Scientist: The target is a DUF6957 domain-containing protein from Pseudomonas.

Target sequence: MTMELLPFFEMISLEGQSMAGASSRAASAIEQKLRASGKPWCAVSGWVLIDMVSPDGAVPLPEPMLPMIMYAHHVQIDNSHRLRGGDSVMSGFATSYNQDGVFETAGTIYILMGRGFRKEADASVVRAAQLRLSDTTLTS

Starting minibinder: SEEREELKITRSYINKLLEMANMLLKDSYYRKKHDPGEKEHFSKLIAYLQRKKRELQRMLKETEEKLRQ

The two are predicted to dock like this:
Amino acid sequence: MTMELLPFFEMISLEGQSMAGASSRAASAIEQKLRASGKPWCAVSGWVLIDMVSPDGAVPLPEPMLPMIMYAHHVQIDNSHRLRGGDSVMSGFATSYNQDGVFETAGTIYILMGRGFRKEADASVVRAAQLRLSDTTLTS
Amino acid sequence: SEEREELKITRSYINKLLEMANMLLKDSYYRKKHDPGEKEHFSKLIAYLQRKKRELQRMLKETEEKLRQ
Repeated sequence: MTMELLPFFEMISLEGQSMAGASSRAASAIEQKLRASGKPWCAVSGWVLIDMVSPDGAVPLPEPMLPMIMYAHHVQIDNSHRLRGGDSVMSGFATSYNQDGVFETAGTIYILMGRGFRKEADASVVRAAQLRLSDTTLTS
Repeated sequence: SEEREELKITRSYINKLLEMANMLLKDSYYRKKHDPGEKEHFSKLIAYLQRKKRELQRMLKETEEKLRQ
């Protein structure tokens, strides 16, 4: 219990490489574009990008998935209405990410608002967090 | 204002992280007392968590000061 929570606490802490995200104006433009796509999207703040690493080298994932997830402490808007404002969220694996603040997964596009962080975490820690959060329906 | 709402959001998730740090500290103190073979491990963990807690408290103080302006 303490062992699981400690790696999770370290993973989601607001530290690491400082990253710029979308401004309010840029986020509004992205939202307008995504409205037509029909794909679920979520605007978040207090976010951390997590690059998965393994002592064995590469993390094998099926294409087009990248060994990267996102955790956000605050959901501002969820157009699918699955999450409430103020909820936290952990994403699935990225299928694409760009420095314009768009983090895409197979199920959801995350608009990364404001500043955030980027850090590494061991793949075992990420996998454990995914299992823990799947019981609370906080991942997509 | 937009800045004020962002500060309230920041305060909220700093407090959530502080709550998590306090839970970890409580468990670590208990285990240090009741697991003598692991005393040094939990002493080091307590020191680490106390440092993280102080960092979060500093961030919270700064955020609250800005909200009072």

Colleague: All the structures and outcomes here are computer predictions, and none has been measured in a lab.

Scientist: The first trial is M20I in the binder's first helix, where methionine lies against target L5, F8, F9 and I12. What happens?

Colleague: The modelled interaction gets weaker, so the starting design remains our template. Isoleucine keeps only F9, although binder L17 gains target S13. A shorter, branched side chain probably cannot follow this hydrophobic surface as flexible methionine does.

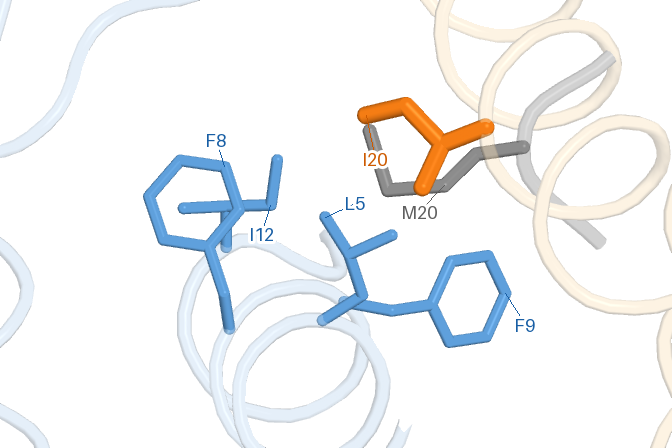
Binder M20I beside target L5, F8, F9 and I12, with the old side chain gray, the new one orange and target residues blue. Here and below, any dashes link polar atoms that lie close in one sampled model; the text goes by what most predictions agree on, which may be fewer bonds.

Scientist: What about Y13K with L49M? The tyrosine rests on target L14, G46 and H73, while the leucine grazes target L6 and F9.

Colleague: The pair is predicted to be severely damaging, and the binder can no longer be placed reliably. Trading a broad ring for a charged chain could spoil the packing, but L49M may contribute too.

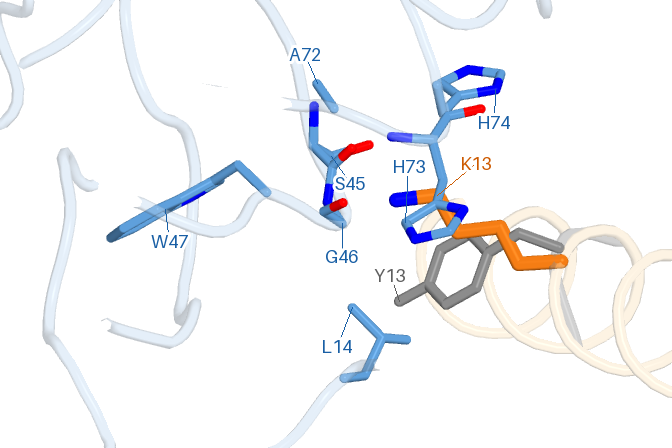
Binder Y13K, overlaid on the template's pose, near target L14, G46, H73 and H74.

Scientist: And E55A, in the second helix? That glutamate sits close to target E15.

Colleague: It is expected to enhance affinity and becomes the template. Alanine makes no lasting target contact, so the benefit probably comes from removing repulsion between negative charges. Binder M23 and L56 also gain target L5 and F9, respectively, while binder K16 loses its hydrogen bond to the backbone of target G86.

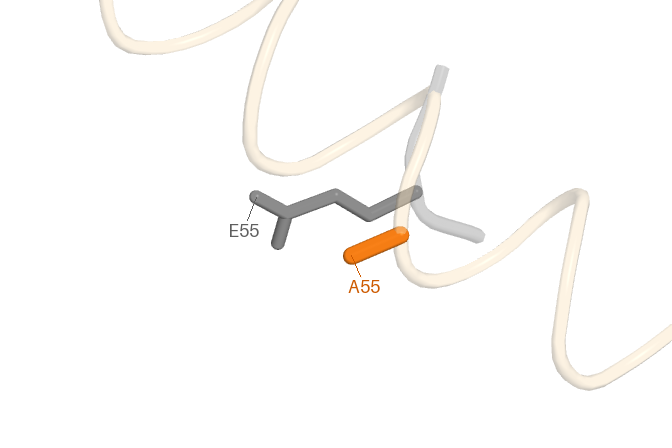
Binder E55A, with no target residue close enough to be drawn.

Scientist: How do E2R and L24A fare together? The glutamate only brushes target S24, and the leucine nestles against target L5, L6 and F9.

Colleague: The modelled interaction gets much weaker, with no dependable binding arrangement. I suspect alanine leaves that hydrophobic patch uncovered, though the charge reversal at binder position 2 cannot be cleared of blame.

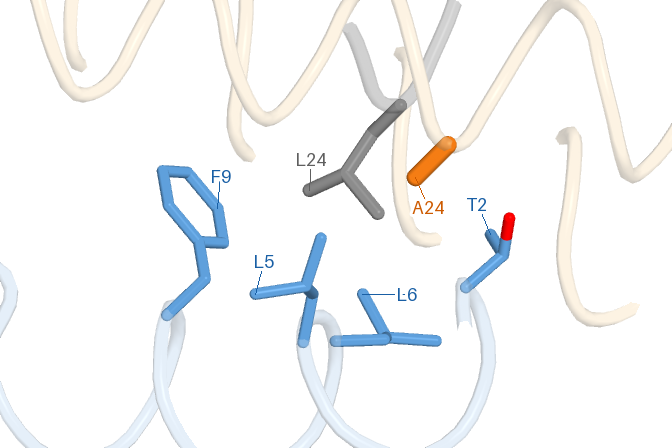
Binder L24A beside target T2, L5, L6 and F9.

Scientist: What does L49A do alone? The leucine has just a glancing contact with target L6.

Colleague: It is expected to reduce affinity sharply, leaving the binder's position uncertain. So small a contact hardly explains that. Perhaps the leucine helps hold the binder's two helices together.

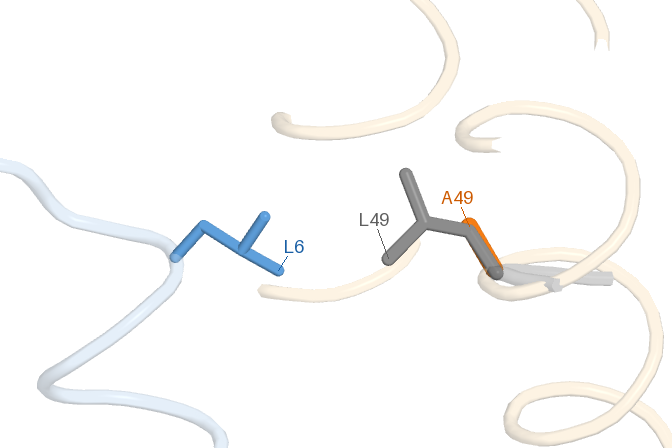
Binder L49A, overlaid on the template's pose, near target L6.

Scientist: Suppose we combine E2L and L24Y, again replacing the light touch on target S24 and the leucine against target L5, L6 and F9.

Colleague: That is predicted to be very damaging, and no convincing complex emerges. Tyrosine may be too bulky for the leucine's space, although its effect is entangled with that of E2L.

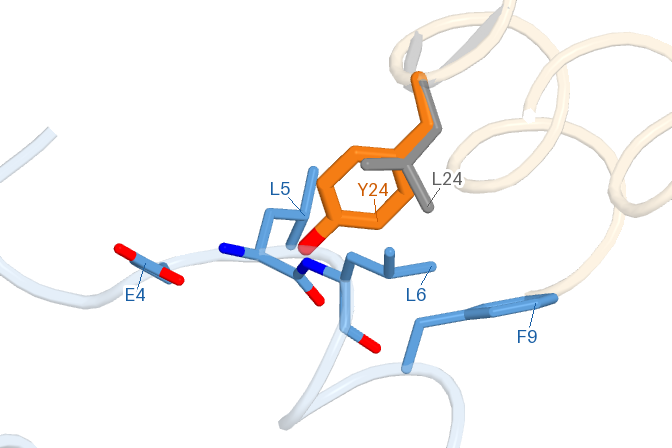
Binder L24Y, overlaid on the template's pose, near target E4, L5, L6 and F9.

Scientist: How about M23E with K52R? The methionine contacts target L5, and the lysine lies on target F9 while forming a salt bridge with target E15.

Colleague: The modelled interaction gets stronger, and both substitutions join the template. The glutamate still touches L5. Arginine keeps F9 and the salt bridge, and also lies against E15. Binder Y48 moves its hydrogen bond from target E10 to E15, and binder L49 gains target F9 as binder L56 loses it. Arginine's broad, charged tip may suit this spot, but neither substitution can claim the gain alone.

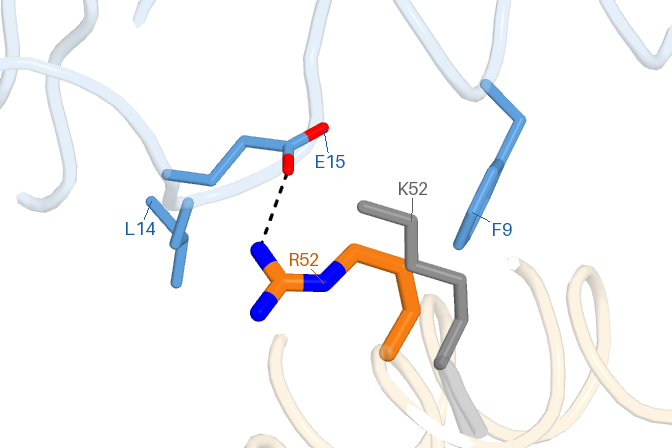
Binder K52R beside target F9, L14 and E15.

Scientist: What of L24W by itself, at the leucine facing target L5, L6 and F9?

Colleague: A large drop in affinity is expected, with no trustworthy placement. Tryptophan is hydrophobic but probably too large. Taken with the alanine and tyrosine variants, this suggests a site closely fitted to leucine.

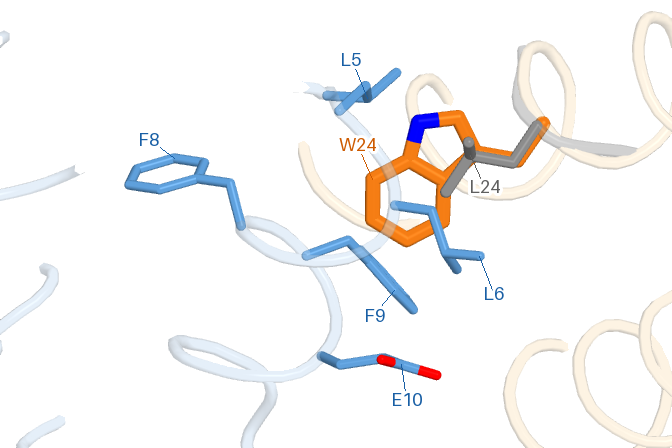
Binder L24W, overlaid on the template's pose, near target L5, L6, F8, F9 and E10.

Scientist: And M59I, where the methionine reaches target L14?

Colleague: The prediction is that it reduces affinity. Isoleucine has no steady hold on the target, presumably because it is too short to span the gap.

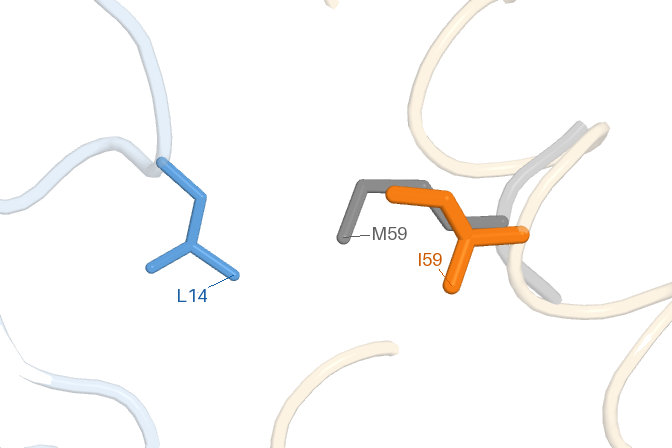
Binder M59I near target L14.

Scientist: Binder L45 sits against target L6. What comes of L45F?

Colleague: The modelled interaction becomes far weaker, and the binder finds no well-defined position. The larger, rigid ring may crowd L6 or disturb the binder's own packing.

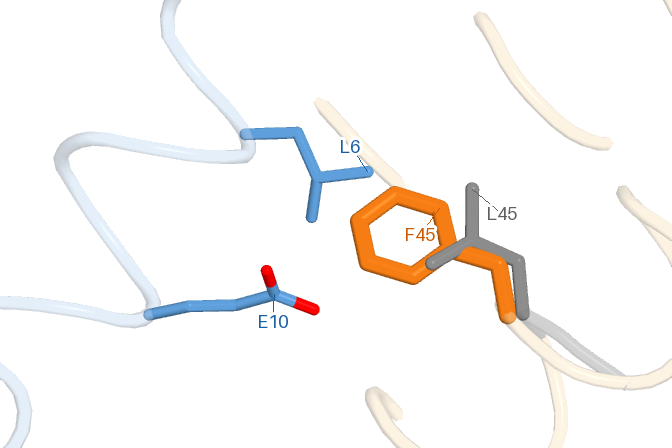
Binder L45F, overlaid on the template's pose, near target L6 and E10.

Scientist: Take L17E with E23D. The leucine is surrounded by target F9, I12, L14 and H73, and the glutamate touches target L5. What follows?

Colleague: Together they are predicted to be highly damaging, with no credible complex. Burying a charge among mostly hydrophobic residues is the likely problem. Aspartate also favors helices less than glutamate, so both could matter.

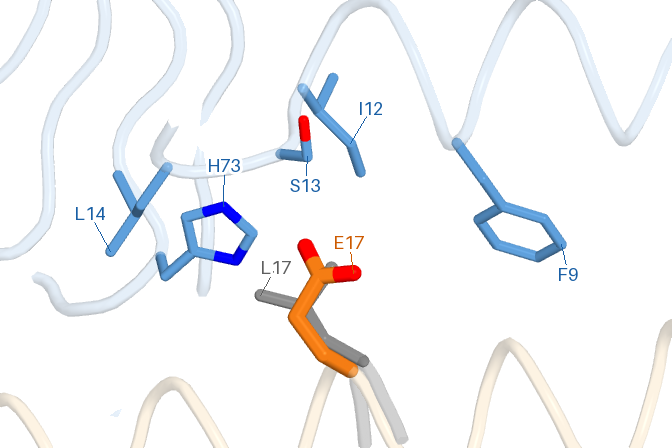
Binder L17E beside target F9, I12, S13, L14 and H73.

Scientist: What about R52H? The arginine lies along target F9 and E15, with a salt bridge to the latter.

Colleague: We get a weaker modelled interaction. Histidine touches target F9, S13, L14 and E15, but the salt bridge disappears, and binder M20 loses target L5. Extra neighbors apparently do not make up for a well-placed positive charge.

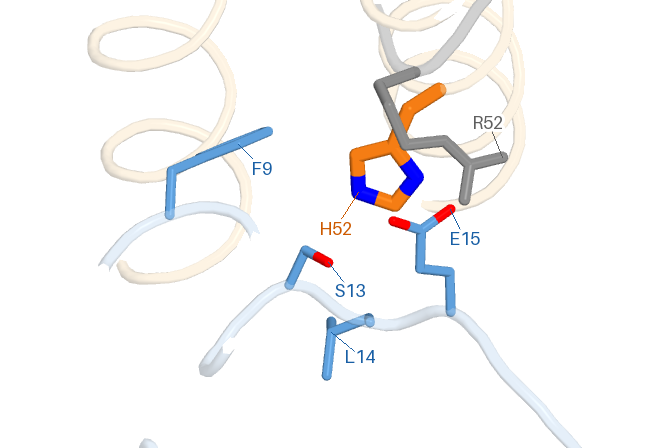
Binder R52H beside target F9, S13, L14 and E15.

Scientist: Then consider Y13F with R52K. The tyrosine contacts target L14, G46, H73 and H74, and the arginine has its hold on target F9 and E15. How does that go?

Colleague: It is expected to reduce affinity greatly. Phenylalanine keeps all but H74, and lysine retains F9 and the salt bridge but packs less against E15. Binder Y48 shifts its hydrogen bond back to target E10, and binder L49 loses target F9. These modest changes don't fully explain the drop. Since earlier templates carried lysine, the missing tyrosine hydroxyl is a suspect, though it isn't isolated here.

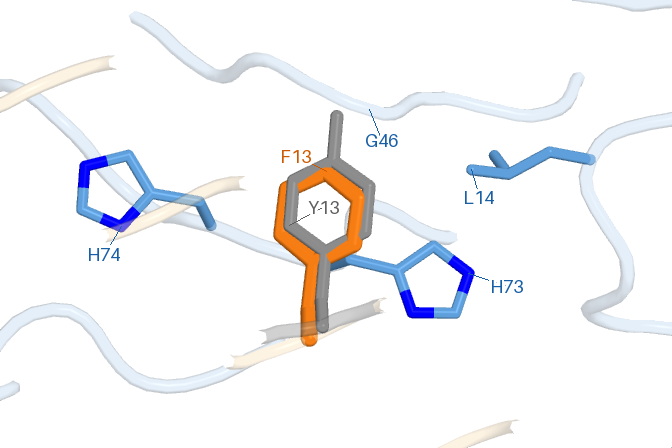
Binder Y13F beside target L14, G46, H73 and H74.

Scientist: What does M20I do on the present template, where the methionine meets target L5, F9 and I12?

Colleague: This time it is predicted to be tolerated, with no real change, so the template keeps methionine. Isoleucine holds L5 and F9 as the binder shifts. Binder Y13 gains a hydrogen bond to the backbone of target L14, and binder K16 bonds to target Y71 and H73. These may offset lost packing by binder Y13 on target G46 and H74, and by binder L17 on target L14. A substitution's cost can depend on the surrounding sequence.

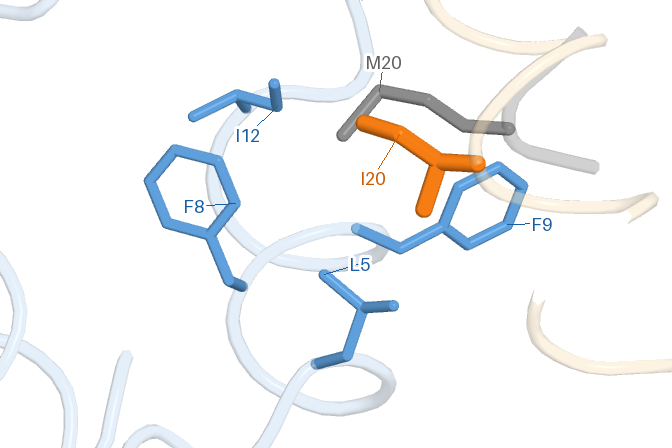
Binder M20I beside target L5, F8, F9 and I12.

Scientist: And L17W, at the leucine amid target F9, I12, L14 and H73?

Colleague: The modelled interaction weakens drastically, and the binder's placement becomes unreliable. The indole ring probably overfills the space. With the glutamate variant, that points to a need for both nonpolar character and moderate size.

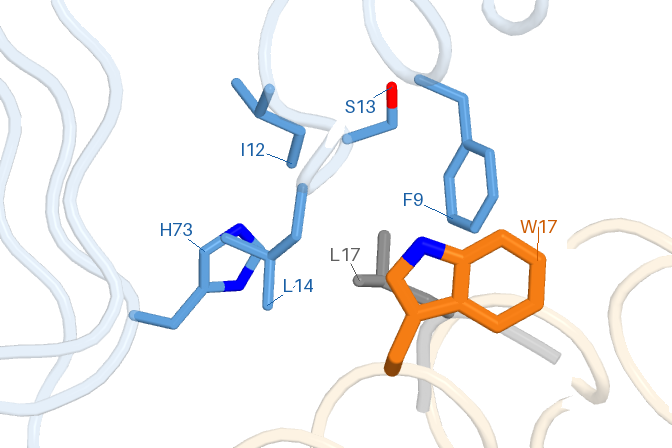
Binder L17W beside target F9, I12, S13, L14 and H73.

Scientist: How does E23L with R52K compare? The glutamate touches target L5, and the arginine engages target F9 and E15.

Colleague: Lower affinity is expected. Leucine makes no consistent target contact, while lysine keeps F9 and the salt bridge. Binder Y48 again trades target E15 for E10, and binder Y13 loses target H74. Hydrogen bonds appear from binder E2 to target S24 and from binder K16 to the backbone of target G86, but apparently don't compensate. This fits a preference for arginine, though E23L could also be responsible.

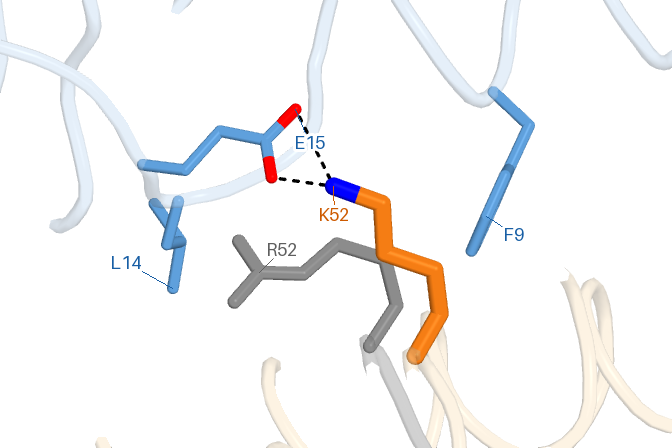
Binder R52K beside target F9, L14 and E15.

Scientist: Binder E6 rests against target Q76. What is the effect of E6H?

Colleague: The modelled interaction is essentially unchanged, so the template stays as it is. Histidine only skims target S45 and Q76, suggesting that this position contributes little with either side chain.

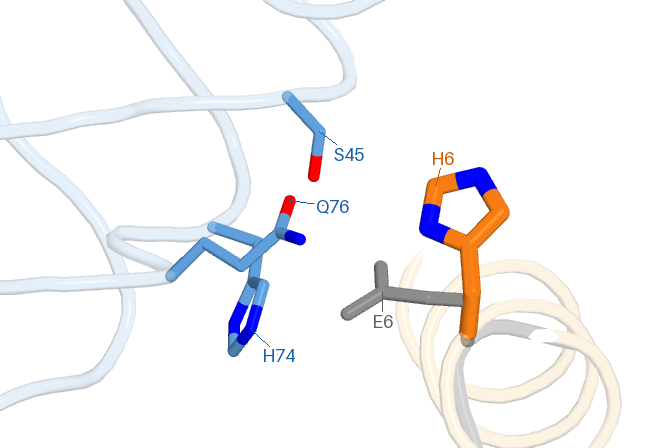
Binder E6H near target S45, H74 and Q76.

Scientist: What about K16L? In the template, that lysine has no persistent target contact.

Colleague: It is predicted to be advantageous and is carried forward. Leucine settles against target H73 and the binder shifts. Binder I9 gains target S45, binder S12 hydrogen-bonds to target H73, and binder Y13 bonds to the backbone of target I12. In exchange, binder Y13 loses target H74, binder L17 loses target H73, and binder Y48 loses its bond to target E15. A nonpolar side chain probably covers the histidine ring better than a mobile, charged one, and leucine also suits a helix.

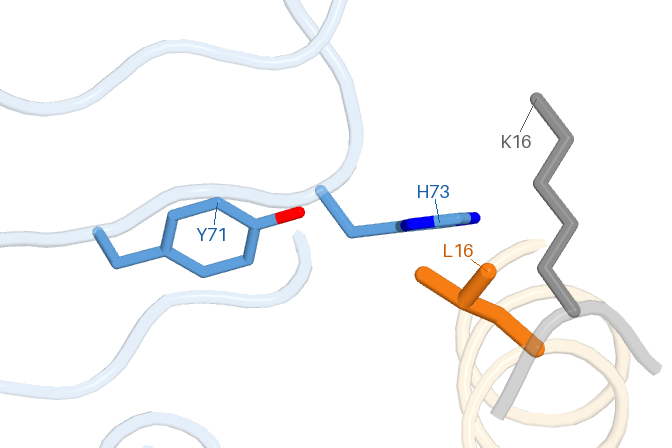
Binder K16L beside target Y71 and H73.

Scientist: Which design comes out best overall?

Colleague: The one carrying K16L, M23E, K52R and E55A. Its modelled interaction is much stronger than the starting design's, and its interface is predicted with confidence.

Final sequence: SEEREELKITRSYINLLLEMANELLKDSYYRKKHDPGEKEHFSKLIAYLQRRKRALQRMLKETEEKLRQ

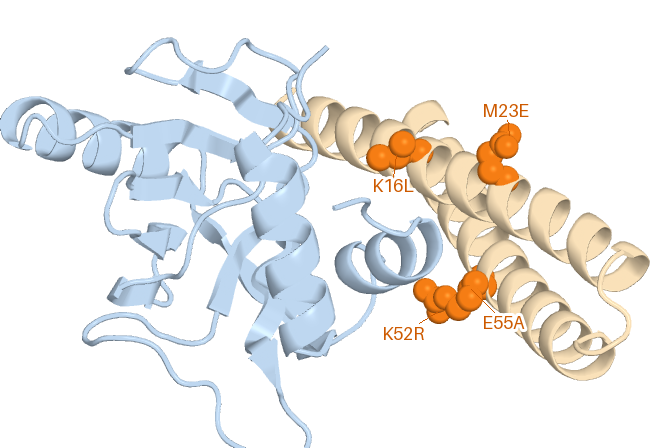
The whole final complex, with the target pale blue, the binder pale orange and side chains that differ from the start as orange spheres.

Scientist: So what does this target want from a binder?

Colleague: The predictions favor closely fitted hydrophobic side chains over target L5, L6, F8, F9, I12 and L14. Binder L17, M20, A21 and L24 cover that surface from the first helix, joined by L45, L56 and M59 from the second. Leucine is favored at 17, 24, 45 and 49, the last possibly for structural support. Methionine's reach suits 59, and it is the safer choice at 20.

Around target H73, they favor leucine at binder position 16 and tyrosine at 13, whose ring also meets target L14, G46, V48 and Y71. Near target E15, they favor a positive charge at binder position 52, probably arginine, and a neutral residue such as alanine at 55.

They argue against large aromatics at binder positions 17, 24 and 45, alanine at 49, and an acid facing target E15. Less certainly, because those substitutions came in pairs, they also discourage a charge at 17, shrinking 24, or replacing the tyrosine at 13.